The target is a TIGR03619 family F420-dependent LLM class oxidoreductase from Actinomycetota.

Target sequence: MRIGALIFPTDLSIGVGRLAREMEDRGYESLWVTEHTHIPTSRRSPWPGGAPLPDEYLRTLDPYIALATAAAVTTRLKVGTGVSLIAQHHPITLAKTVASLDLVSNGRLLFGIGVGWNEEEMEHHGVNPRTRRSAARETMLAMKELWTKDEAAYSGTFVNFSESWSWPKPVQKPHPPVLMGGAGGPITFRHLAEYCDGWMPIHGRRDIGAKLPQLRQALVDAGRDPDDFELGVFGCPADLPTIDAYAEMGFTRCVLGLPPTSESAALQALDTYAAVIDHYHS

Starting minibinder: LKPFLDFFGLGDQYDPEYEQKFLRFAQRVLEEDEDATEAEREAARNATEEEKEERLDDTVDDLLLNML

Nothing here was tested at the bench: all structures and effects on binding are computed predictions.

Problem: What happens when the binder's helix 2 takes the mutation Y18N?

Solution: Predicted binding is improved. Y18 rests against target G50, while the smaller asparagine keeps that contact and hydrogen-bonds to the backbone of G49. An amide probably suits the accessible backbone of this glycine-rich loop. Y18N is carried forward.

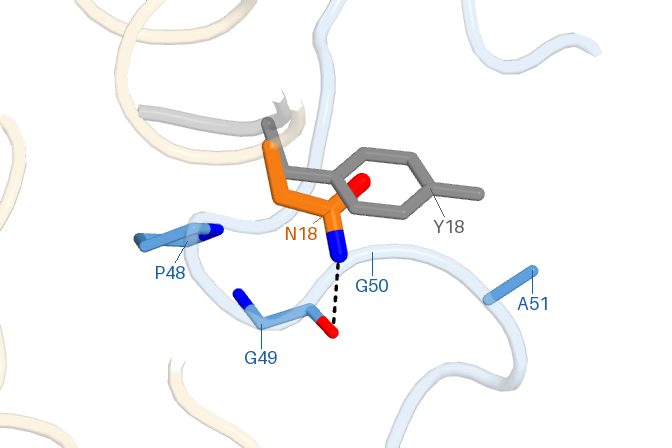
Y18N beside target P48, G49, G50 and A51, with the old side chain gray, the new one orange and target residues blue. In every panel, a dashed line is a polar contact in that particular model; only those that persist from model to model count as bonds in the text.

Problem: How does a candidate with F25K and D62E fare?

Solution: The predicted effect is strongly negative. Binder F25 lay against target S45, P46 and E119, while D62 paired with target R133 and hydrogen-bonded to the A183 backbone. The candidate cannot be placed reliably, so neither its new contacts nor the responsible mutation can be identified.

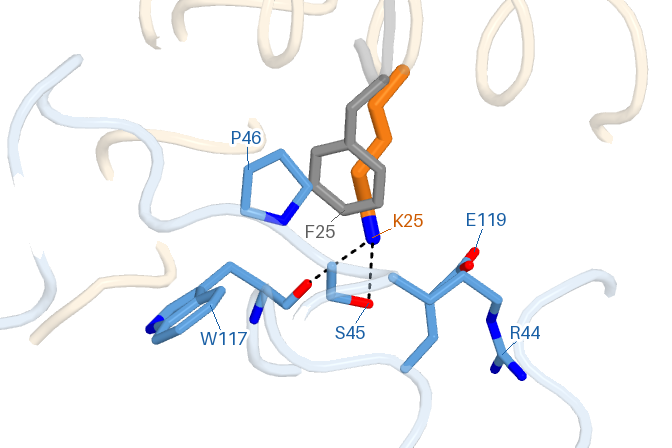
F25K with target S45, P46 and E119.

Problem: What does F8Y do in the binder's helix 1?

Solution: It is predicted to impair binding. The phenylalanine nestles against the target's own F8, W47 and Y57, whereas tyrosine only grazes target I202 and G235. Accommodating the hydroxyl may displace the ring and disturb its neighbours; binder N18 also loses its hydrogen bond.

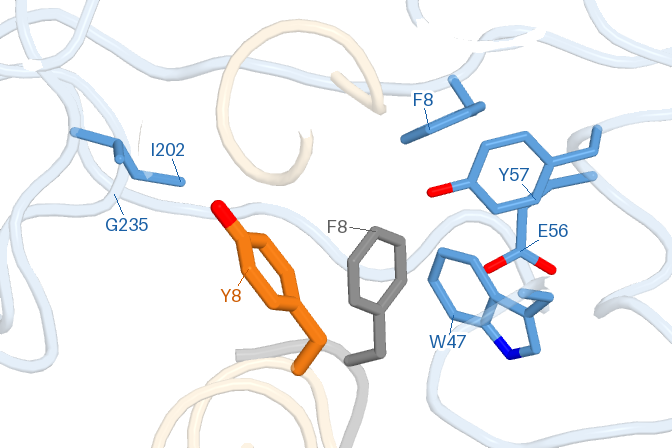
F8Y among target F8, W47, Y57, I202 and G235.

Problem: What follows from F25L alone?

Solution: The modelled interface deteriorates sharply. Leucine still meets target S45 and P46 but loses E119, and binder F22 slips off P46. The broad aromatic ring seems to supply coverage that leucine cannot.

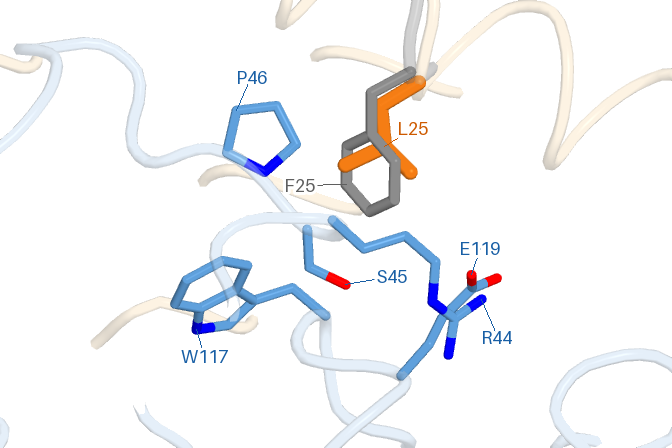
F25L near target S45, P46 and E119.

Problem: How does the binder respond to F8K?

Solution: The mutation is predicted to be neutral, and is not kept. Lysine gives up the ring's aromatic packing and merely brushes target F8, E56 and Y57. That packing thus looks dispensable, and flexible lysine may avoid a strain that rigid tyrosine imposes.

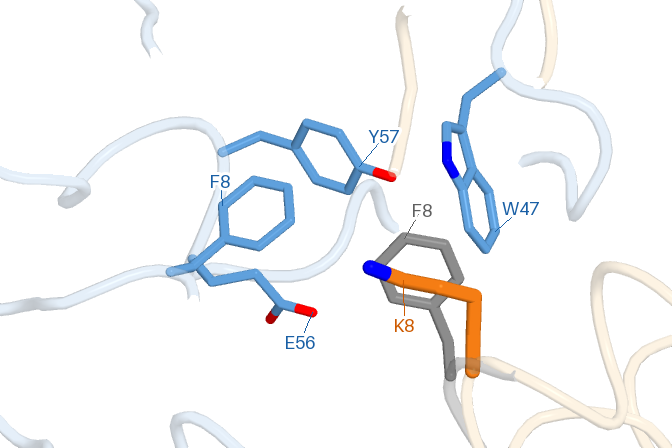
F8K near target F8, W47, E56 and Y57.

Problem: What comes of combining K21M and E34Q?

Solution: Predicted binding is essentially unchanged, so the best design so far stands. Methionine touches target P46 as lysine did. In the binder's loop, Q34 loses the salt bridge to target R130 but keeps the backbone hydrogen bond. A new salt bridge from binder D33 to target R133 may compensate.

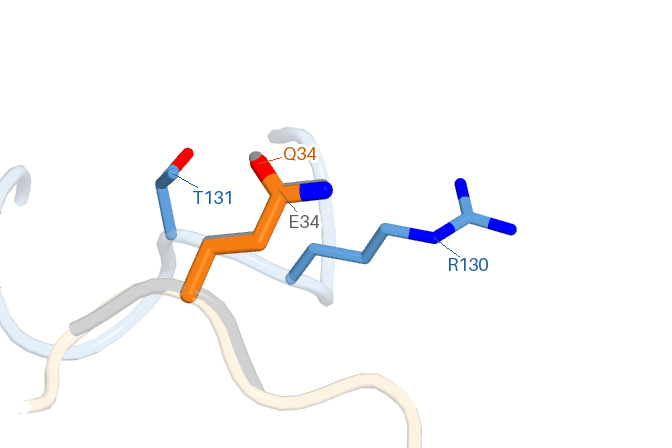
E34Q beside target R130 and T131.

Problem: What is the effect of L1T with L63E?

Solution: Predicted binding is greatly reduced. Binder L1 touched target P48, and L63 in helix 4 lay against target W117. Polar replacements plausibly suit these nonpolar contacts poorly, but the model finds no dependable placement, and the mutations cannot be judged separately.

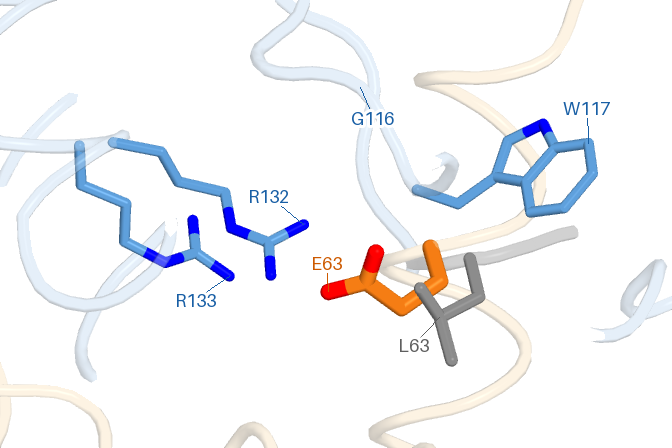
L63E near target G116, W117 and R133.

Problem: What does L5W change in helix 1?

Solution: The predicted effect is about nil, and the mutation is dropped. Binder L5 touches target W47 and G49, while tryptophan finds no lasting partner. Nearby binder residues also lose contacts, which leaves the neutral outcome unexplained.

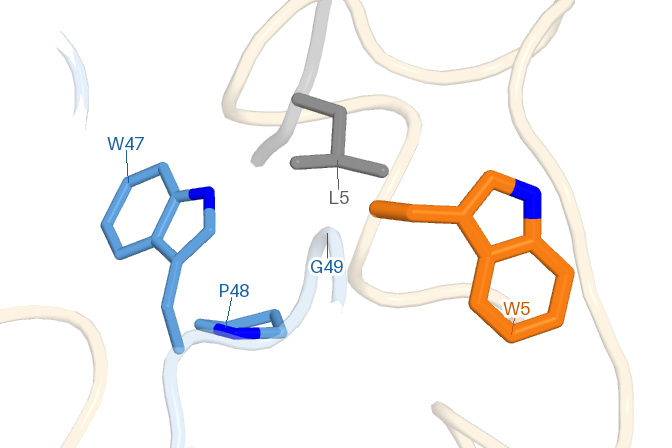
L5W beside target W47, P48 and G49.

Problem: How do D61Q and N66L play out in helix 4?

Solution: Together they are predicted to be highly deleterious. Q61 touches target A183 but forfeits the salt bridges to R205 and R206. L66 lies along target G114 to W117, yet cannot make asparagine's hydrogen bonds to the V115 and G116 backbone. Either polar loss could be responsible.

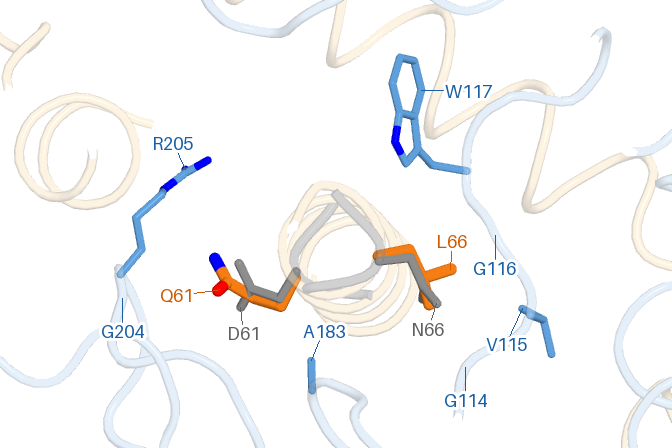
N66L and D61Q with target V115, G116, A183 and R205.

Problem: What happens with D33S and A36G in the binder's loop after helix 2?

Solution: The modelled interface improves, and both mutations join the best design so far. Old and new residues alike only skim the target, position 33 near R130 and position 36 near I187 and R190. The contacts do not explain the gain, though smaller residues might let the loop settle more easily.

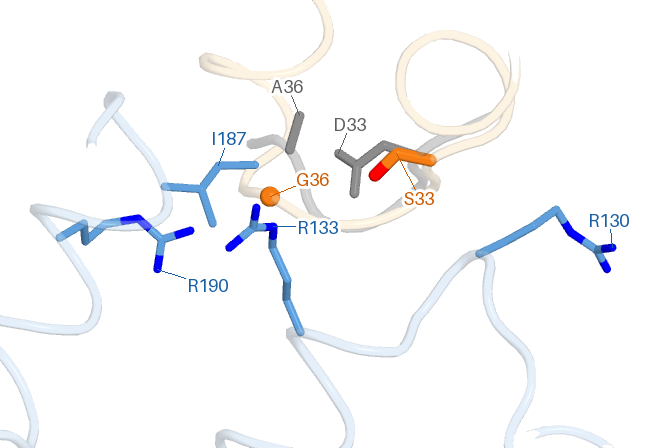
A36G and D33S near target R130, I187 and R190.

Problem: How does a candidate carrying F7T and D58E compare?

Solution: The predicted effect is negative. In helix 1, threonine keeps phenylalanine's contact with target G235 but loses G257. In helix 4, E58 retains the salt bridge to target K211 and touches G184, but lets go of R206. Lost packing, lost charge pairing or both may matter.

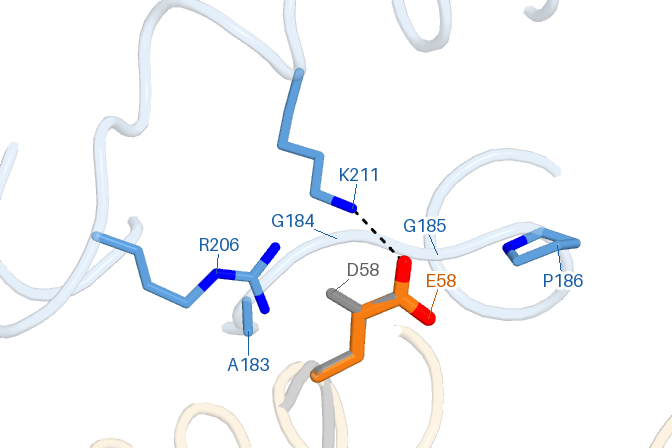
D58E with target G184, R206 and K211.

Problem: What does L65V do near the end of helix 4?

Solution: It is predicted to improve binding and is carried forward. Valine keeps leucine's contacts with target G181, G182, P201 and I202 but leaves V83, whose backbone now hydrogen-bonds to that of binder L68. The shorter side chain may let the binder's tail seat more closely.

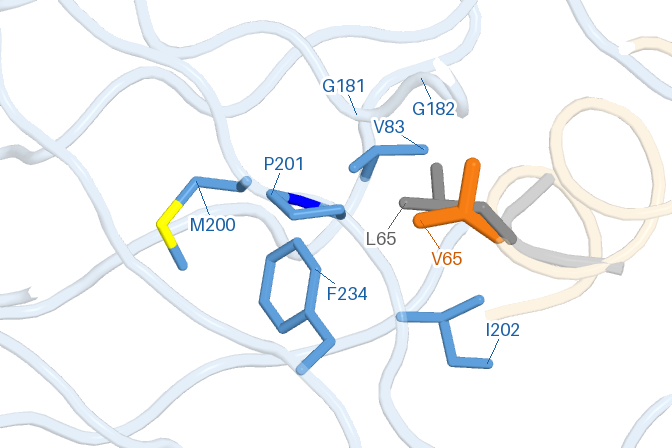
L65V among target V83, G181, G182, P201 and I202.

Problem: What results from F22L with F25I in helix 2?

Solution: Predicted binding is severely reduced. Binder L22 keeps target P48 but loses P46, while I25 keeps P46 but loses S45 and E119. Aromatic rings stack well on prolines, and the result echoes F25L, although the share owed to F22L is unknown.

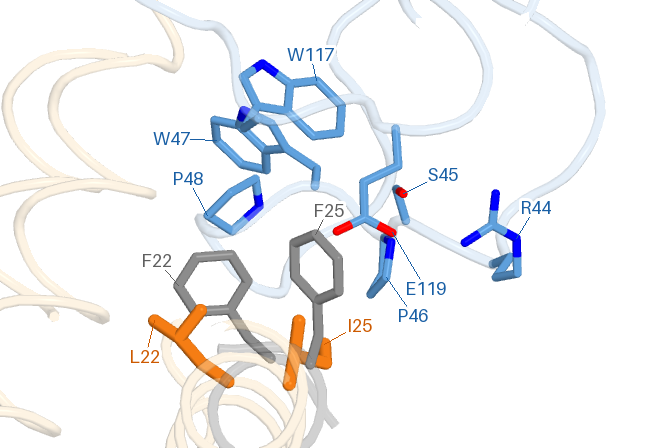
F25I and F22L with target S45, P46, P48 and E119.

Problem: How do V65T and M67I affect helix 4?

Solution: The modelled interface deteriorates badly. Threonine keeps valine's partners, and isoleucine keeps methionine's while adding packing against target W47 and Y57. However, binder L68 loses its hydrogen bond to target V83. A hydroxyl beside target P201 and I202, or stiffer branching at position 67, could be the cause.

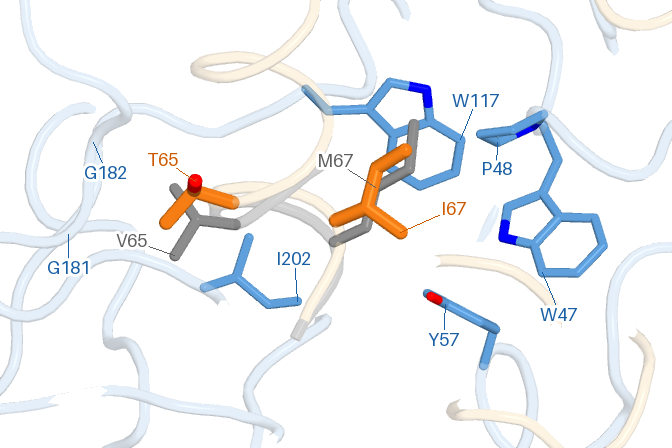
V65T and M67I near target W47, Y57, W117 and I202.

Problem: What is the outcome of L10E with E40H?

Solution: The pair is predicted to be deleterious. In a binder loop, L10 touches target W47, whereas glutamate holds no stable contact. In helix 3, H40 touches target P186 and R190 but loses the salt bridge to R190. Binder F4 also leaves target W47 and P48, so the cause is uncertain.

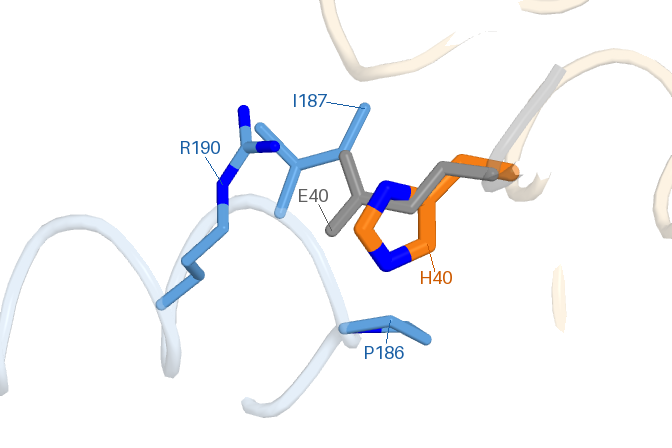
E40H beside target P186, I187 and R190.

The best design overall carries Y18N, D33S, A36G and L65V, and its predicted binding is much improved over the start.

Final sequence: LKPFLDFFGLGDQYDPENEQKFLRFAQRVLEESEDGTEAEREAARNATEEEKEERLDDTVDDLLVNML

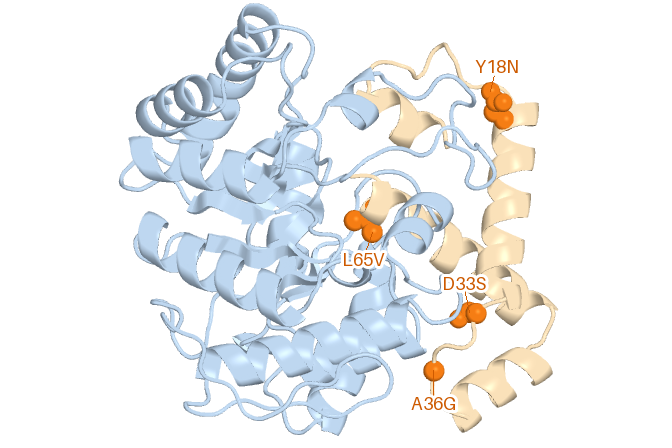
The final complex, with the target pale blue, the binder pale orange and the changed side chains as orange spheres.

The predictions favor a binder that covers the target's S45 to G50 loop with aromatic rings, most clearly F25, supported by F4 and F22, and offers its backbone an amide at position 18. Helix 4 appears to need compact, nonpolar V65 against target P201 and I202, hydrophobic L63 and M67 against W117, and N66 bonded to the V115 and G116 backbone. Acidic binder residues E40, D58, D61 and D62 match target R190, K211, R205, R206 and R133, while small residues suit binder positions 33 and 36. Apart from positions 18, 25 and 65, these preferences rest on paired mutations or modelled contacts alone.

The predictions argue against aliphatic replacements for binder F25, tyrosine at position 8 and, less certainly, polar residues at hydrophobic contacts or changes that break the salt bridges of helix 4.